# Fitting a minibinder to a Pseudomonas MPN domain protein

How can a small helical protein cover a surface that is both greasy and charged? The target, an MPN domain-containing protein from Pseudomonas, presents isoleucines and phenylalanines alongside arginines, lysines and aspartates. Burying the nonpolar groups releases water, but a charge buried without a partner is costly.

Target sequence: MFIESVDNPNVFQLLGDTVTADEIIEAAKEIINKRFAKGARFDSPDRARHFFKFKLGEKDREVFGVAYLDAQHRLIAFEELFAGGHQHVGVHPGVVAKRALQHNAPKVILAHNHPSGDCSPSPEDLTMTESLKQALMLVEVTLIDHIIVGKQCYSMCDNGQI

Starting binder, 84 residues: GSSRSRWMTREERRRRRRRRRRARRYFMVLQLLLALFDEFDESGGDEGSAEASEAIDLALDMILDPDNREEYMDEFLEVVERLQ

All structures and outcomes here are model predictions, and none has been checked by experiment. Each variant is built on and compared with the current lead, initially the starting binder. Mutations are always in the binder, and carry forward only when a variant becomes the lead.

## Variant 1

Q: What do Ser53 to Thr, Leu60 to Asn and Asp61 to Asn do to helix 2?

A: Predicted affinity falls sharply, and no reliable binding mode emerges. In the lead, Ser53 hydrogen-bonds to target Asp46, Arg49 and His50, Leu60 rests against target His50 and Phe54, and Asp61 pairs with target Lys53. Losing both a hydrophobic side chain and a charge could explain the fall, though their shares are unknown.

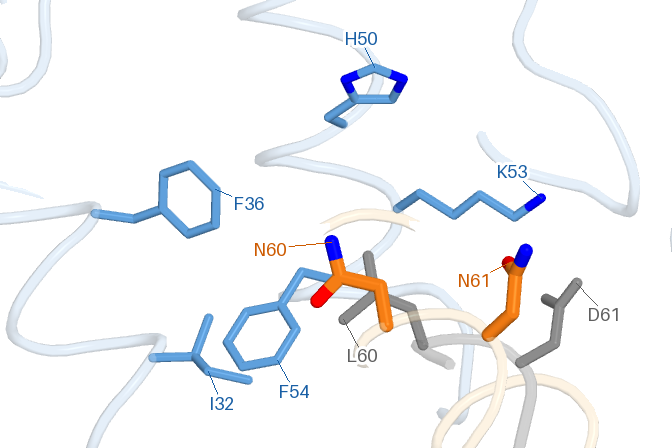
Leu60 to Asn and Asp61 to Asn near target His50, Lys53 and Phe54, with old side chains gray, new ones orange and target residues blue. Each close-up shows one of several predicted models, with close polar atoms joined by dashes; the discussion ignores those that don't recur across predictions.

## Variant 2

Q: How does Phe37 to His, in helix 1, fare?

A: It is predicted to be damaging, and the pose becomes uncertain. Phe37 lies against target Ile32, a nonpolar neighbour that probably suits histidine's smaller, polar ring less well.

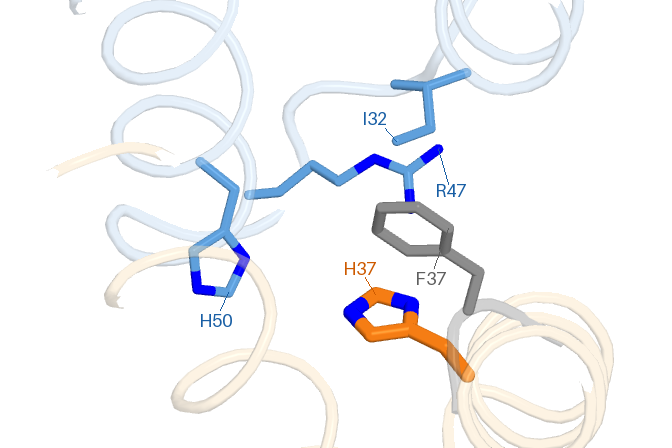
Phe37 to His, laid onto the earlier pose, with target Ile32, Arg47 and His50.

## Variant 3

Q: What follows from Phe27 to His and Leu34 to Ile in helix 1, with Asp57 to Glu in helix 2?

A: Predicted affinity falls, with no dependable pose. The original Phe27 touches target Phe2 and Phe12, Leu34 meets target Phe12, Ile31 and Arg35, and Asp57 forms salt bridges to target Arg49 and Lys53. Added polarity, altered branching or extra length could each disturb the fit.

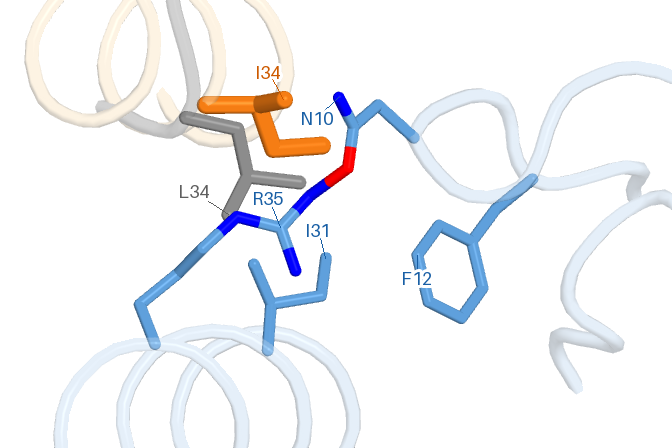
Leu34 to Ile with target Asn10, Phe12, Ile31 and Arg35.

## Variant 4

Q: What is the effect of Phe37 to Asp?

A: The mutation is predicted to be damaging, and the binder cannot be placed with confidence. A carboxylate is a poor substitute for a phenyl ring beside target Ile32. Together with histidine, this suggests that position 37 needs nonpolar bulk.

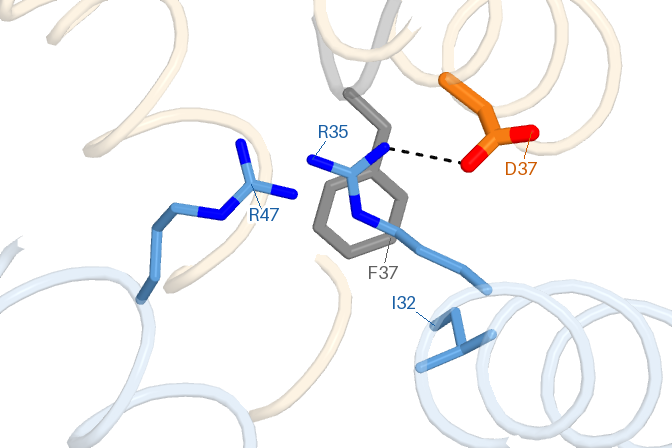
Phe37 to Asp with target Ile32, Arg35 and Arg47.

## Variant 5

Q: Does Arg16 to Lys, in helix 1, change anything?

A: It is predicted to be tolerated, and the lead stays. Arginine's salt bridge to target Asp17 disappears and lysine finds no lasting partner, so that pairing seems to contribute little.

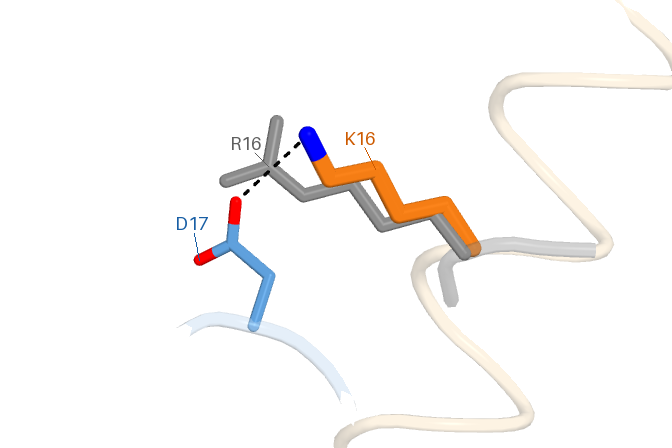
Arg16 to Lys with target Asp17, the old binder laid onto the new pose.

## Variant 6

Q: What happens with Phe40 to Ala, in helix 1?

A: Predicted affinity rises sharply, making this the current lead. Phenylalanine leans on target Arg47, whereas alanine only grazes it. Binder Phe27 gains target Ile24 and binder Gly45 makes a backbone hydrogen bond to target Ser44, although binder Ser53 loses a hydrogen bond to target His50 and binder Glu47 nears the like-charged target Asp46. Removing the ring may let the surrounding surfaces settle together.

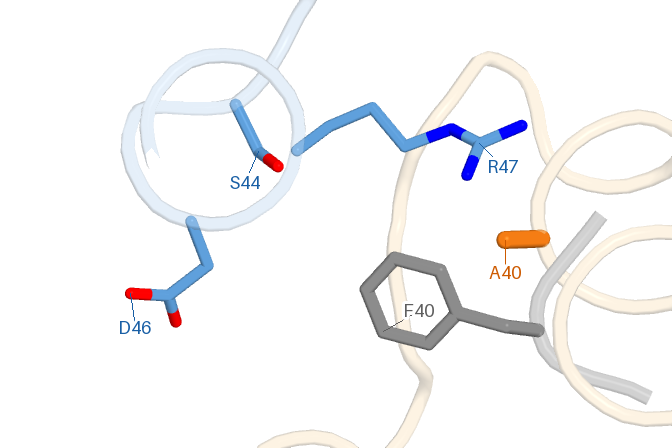
Phe40 to Ala with target Ser44, Asp46 and Arg47.

## Variant 7

Q: How do Arg19 to Asp in helix 1 and Asp46 to Glu in the following loop fare?

A: The pair is predicted to be damaging. Arg19 only brushes target Thr18, and neither new residue holds a contact. Binder Phe27 loses target Ile24, but the contacts at the mutated positions do not explain the result.

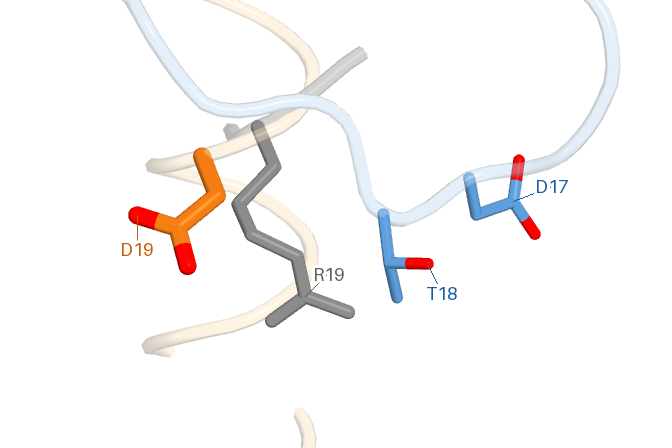
Arg19 to Asp with target Asp17 and Thr18.

## Variant 8

Q: What comes of Tyr26 to Phe in helix 1, with Glu47 to Asp in the loop?

A: Predicted affinity falls steeply, leaving no trustworthy pose. Tyr26 covers target Ala21, Ile24 and Ile25, while Glu47 sits near target Asp46 and hydrogen-bonds to target His50. Either the missing hydroxyl or the shorter acid could be responsible.

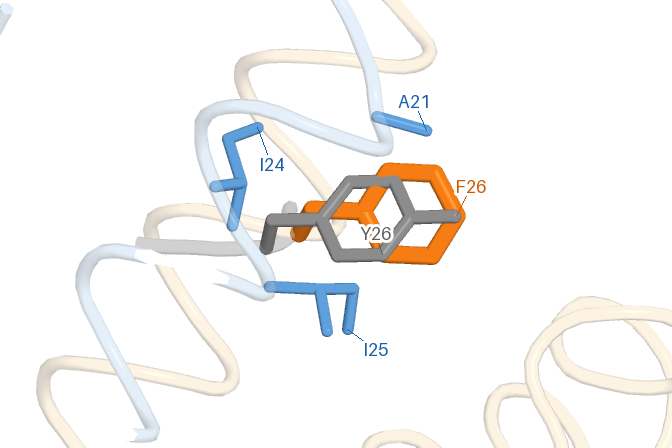
Tyr26 to Phe with target Ala21, Ile24 and Ile25.

## Variant 9

Q: How does helix 2 respond to Ser53 to Asp, Asp57 to His and Leu60 to Thr?

A: The set is predicted to be severely damaging, and the pose is unresolved. In the lead, Ser53 has a backbone hydrogen bond to target His50, Asp57 pairs with target Arg49 and Lys53, and Leu60 touches target His50, Lys53 and Phe54. Histidine gives up the negative charge and threonine offers less nonpolar surface, but no single mutation can be blamed.

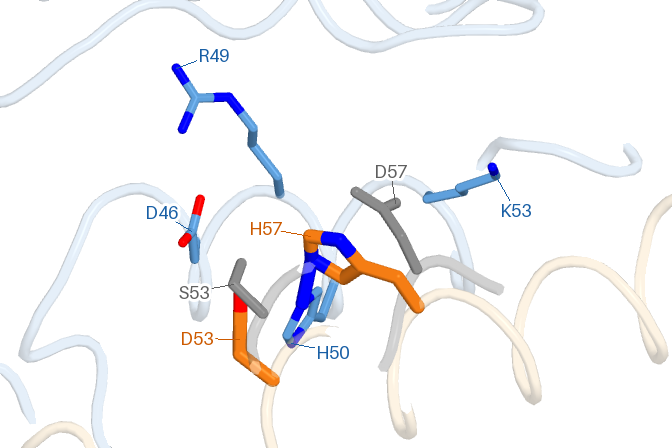
Asp57 to His and Ser53 to Asp with target Asp46, Arg49, His50 and Lys53.

## Variant 10

Q: What do Phe27 to Leu in helix 1 and Tyr72 to Asn in helix 3 produce?

A: Predicted affinity rises, and this becomes the current lead. Leu27 keeps target Phe2, Leu14 and Ile24 but releases Phe12, which binder Gln31 now touches and hydrogen-bonds through the target's backbone. Binder Arg69 loses its salt bridge to target Asp22. A smaller hydrophobe may make room for Gln31, though Asn72, despite having no steady target contact, could also contribute.

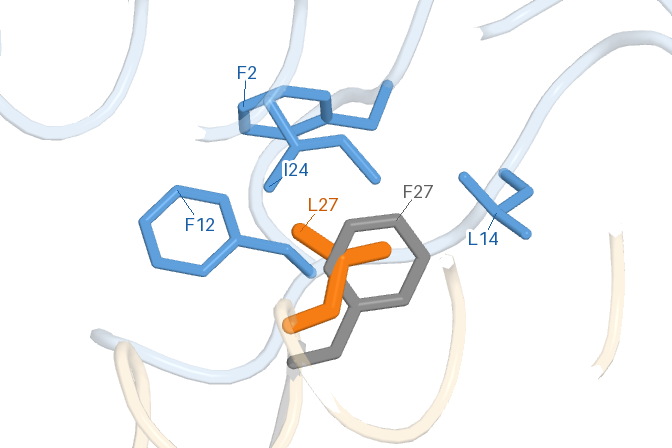
Phe27 to Leu with target Phe2, Phe12, Leu14 and Ile24.

## Variant 11

Q: What results from Leu33 to Phe in helix 1 and Arg69 to Pro in helix 3?

A: Predicted affinity falls by a wide margin. Phe33 still meets target Ile32, but Pro69 gives up arginine's contact with target Ile25, which binder Ile63 also loses. Proline may distort its helix, or the larger ring may crowd the interface.

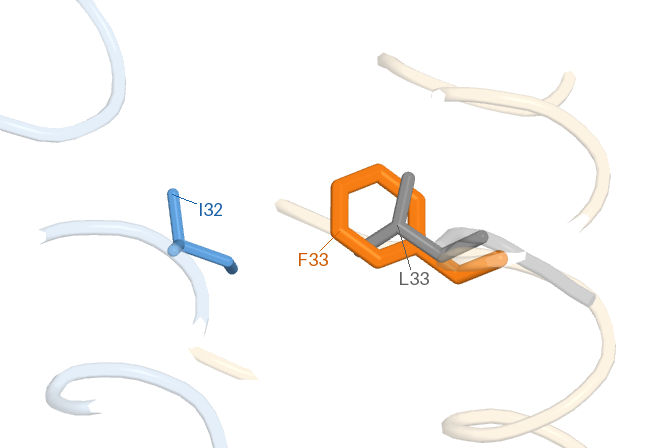
Leu33 to Phe with target Ile32.

## Variant 12

Q: How do Arg19 to Asp and Ser43 to Leu in helix 1 combine with Gly48 to Ile in the loop?

A: The combination is predicted to be advantageous and becomes the current lead. Asp19 loses arginine's faint contact with target Asp17, position 43 remains without a partner, and Ile48 newly skims target His50. Binder Leu27 trades target Ile24 for Phe12, binder Met62 reaches target Ile25, and binder Ser53 regains its hydrogen bond to target His50. The benefit may be indirect, perhaps through a firmer helix end or loop.

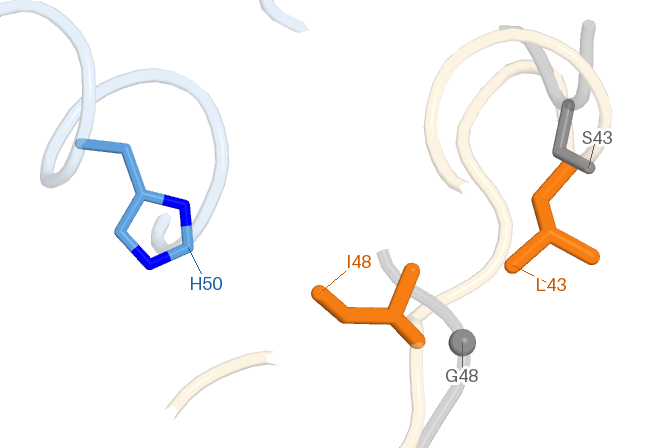
Gly48 to Ile and Ser43 to Leu with target His50.

## Variant 13

Q: What do Arg16 to His, Ala23 to Gln and Asp41 to Ser do to helix 1?

A: They are predicted to be highly damaging together. His16 and Ser41 lose salt bridges to target Asp17 and Arg47, respectively. Gln23 presses on target Val19 and Ile24, which alanine barely reaches. Since variant 5 tolerates losing the bridge at 16, crowding at 23 or the missing charge at 41 seems likelier.

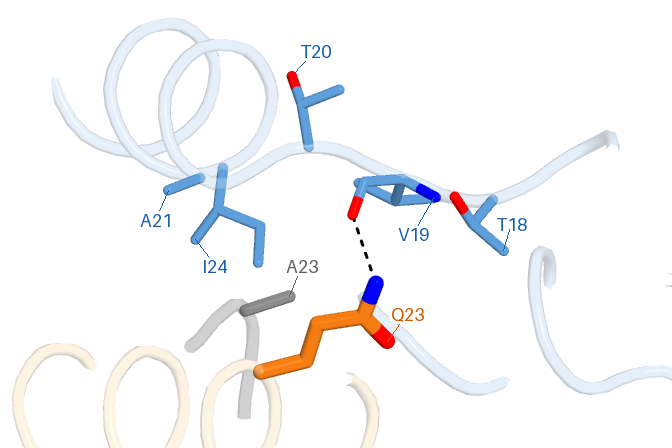
Ala23 to Gln with target Thr18, Val19, Thr20, Ala21 and Ile24.

## Variant 14

Q: What does Asp41 to Glu do alone?

A: Predicted affinity holds about level, and the lead is unchanged. The longer acid exchanges the salt bridge to target Arg47 for a backbone hydrogen bond with target Arg41. That particular bridge appears replaceable, at least while the negative charge remains.

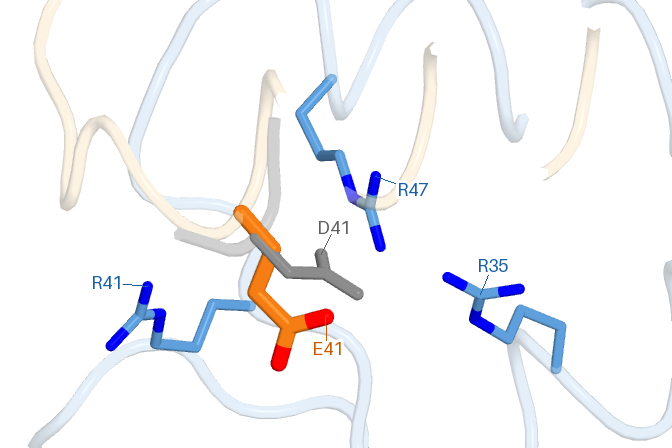
Asp41 to Glu with target Arg35, Arg41 and Arg47.

## Variant 15

Q: What follows from Glu47 to Pro and Ile48 to Val in the loop, with Ser53 to Asp in helix 2?

A: Predicted affinity rises, giving a new current lead. Pro47 lightly touches the target where glutamate has no steady contact, and Val48 lies against target Asp46 with a backbone hydrogen bond. Asp53 keeps a hydrogen bond to target His50 and turns serine's bond with target Arg49 into a salt bridge. Binder Asp41 switches from target Arg47 to Arg35, and binder Leu30 gains target Ile32 as binder Phe37 leaves it. Charge pairing and a stiffer loop may both help, so Asp53 need not be the culprit in variant 9.

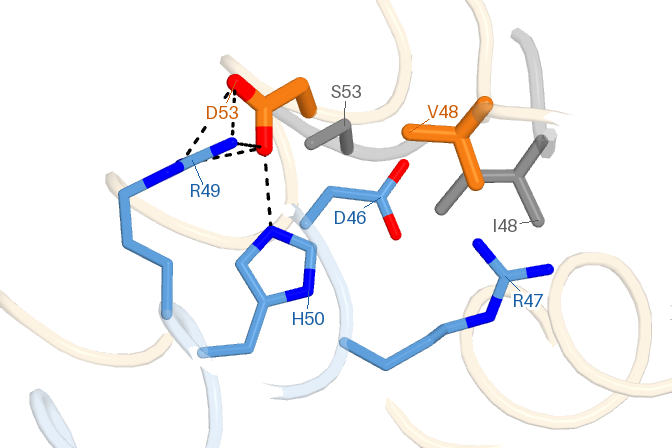
Ser53 to Asp and Ile48 to Val with target Asp46, Arg47, Arg49 and His50.

## Variant 16

Q: How does helix 1 take Leu30 to Ile, Asp38 to Tyr and Ala40 to Asp?

A: Predicted affinity falls heavily, and the pose shifts. Ile30 keeps target Ala28 but loses Ile32. Tyr38 replaces a salt bridge to target Arg35 with packing and hydrogen bonds to the target backbone. Asp40 loses alanine's packing and backbone hydrogen bond with target Arg47. The new contacts apparently cannot offset these losses.

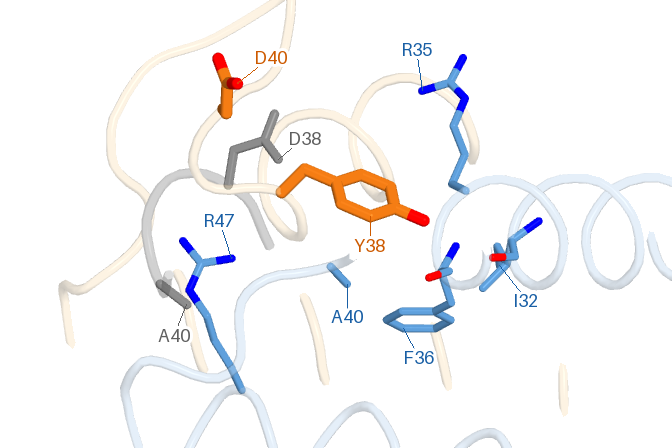
Asp38 to Tyr and Ala40 to Asp with target Ile32, Arg35, Phe36 and Arg47, the old binder laid onto the new pose.

## Variant 17

Q: What does Tyr26 to Phe do on its own?

A: It is predicted to be strongly damaging. The ring keeps target Ala21 but moves from Ile25 to Ile24. Binder Leu34 loses target Ile31, and binder Gly44 and Asp46 lose backbone hydrogen bonds to target Arg47. The hydroxyl evidently matters in the model, although it has no identified hydrogen bond to the target to explain why.

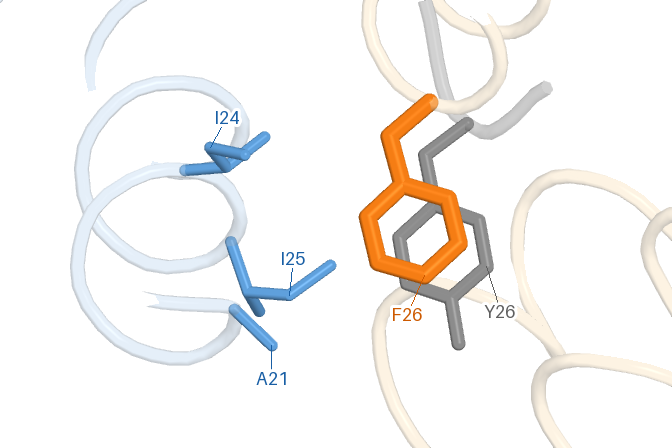
Tyr26 to Phe with target Ala21, Ile24 and Ile25.

## Variant 18

Q: What happens with Leu43 to Asp in helix 1 and Asp53 to Thr in helix 2?

A: Predicted affinity falls sharply. Asp43 gains a salt bridge to target Arg41, where leucine only grazes target Arg47. Thr53 touches target Asp46 and His50 but forfeits the bridge to Arg49, and binder Asp41 swings from target Arg35 back to Arg47. This is consistent with a preference for Asp53, though neither mutation is isolated.

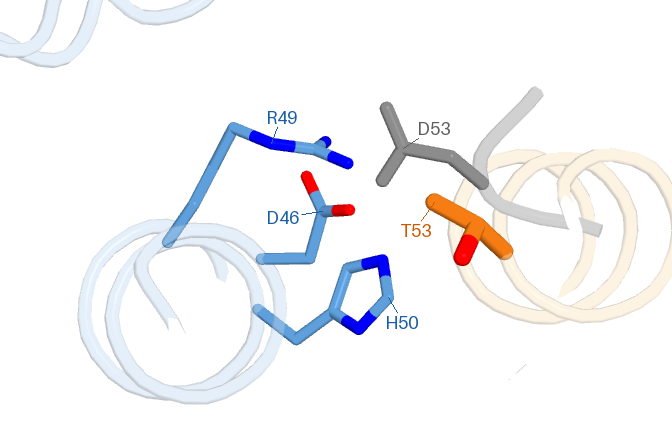
Asp53 to Thr with target Asp46, Arg49 and His50.

## What the target asks of a binder

Variant 15 is the best design overall, with a confidently modelled interface and predicted affinity far above the start. It carries Asp19, Leu27, Ala40, Leu43, Pro47, Val48, Asp53 and Asn72.

Final sequence: GSSRSRWMTREERRRRRRDRRRARRYLMVLQLLLALFDEADELGGDPVSAEADEAIDLALDMILDPDNREENMDEFLEVVERLQ

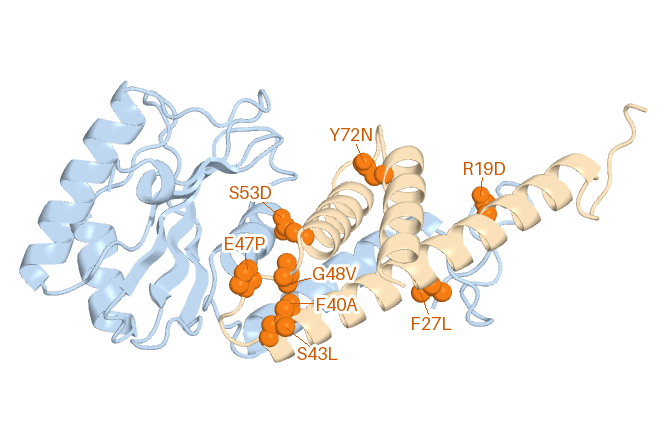
The final complex, with target pale blue, binder pale orange and side chains that differ from the start as orange spheres.

The predictions favor a largely nonpolar face on binder helix 1: Tyr26 over target Ala21 and Ile25, Leu30 and Leu34 along target Ala28, Ile31 and Ile32, and Phe37 against target Arg35 and Phe36. In helix 2, binder Ile56, Leu60 and Leu64 cover the area around target His50 and Phe54.

Acids meet the target's basic residues: binder Asp38 and Asp41 at Arg35, Asp53 and Asp57 at Arg49, and Asp61 at Lys53. Between the helices, the predictions favor a small residue at binder position 40 and a loop that makes backbone hydrogen bonds with target Asp46 and Arg47.

Single mutations argue against phenylalanine at binder positions 26 and 40, and against histidine or aspartate at 37. Combined mutations suggest, less firmly, avoiding polar residues at 60, bulk at 23, proline at 69 and the loss of the interface acids.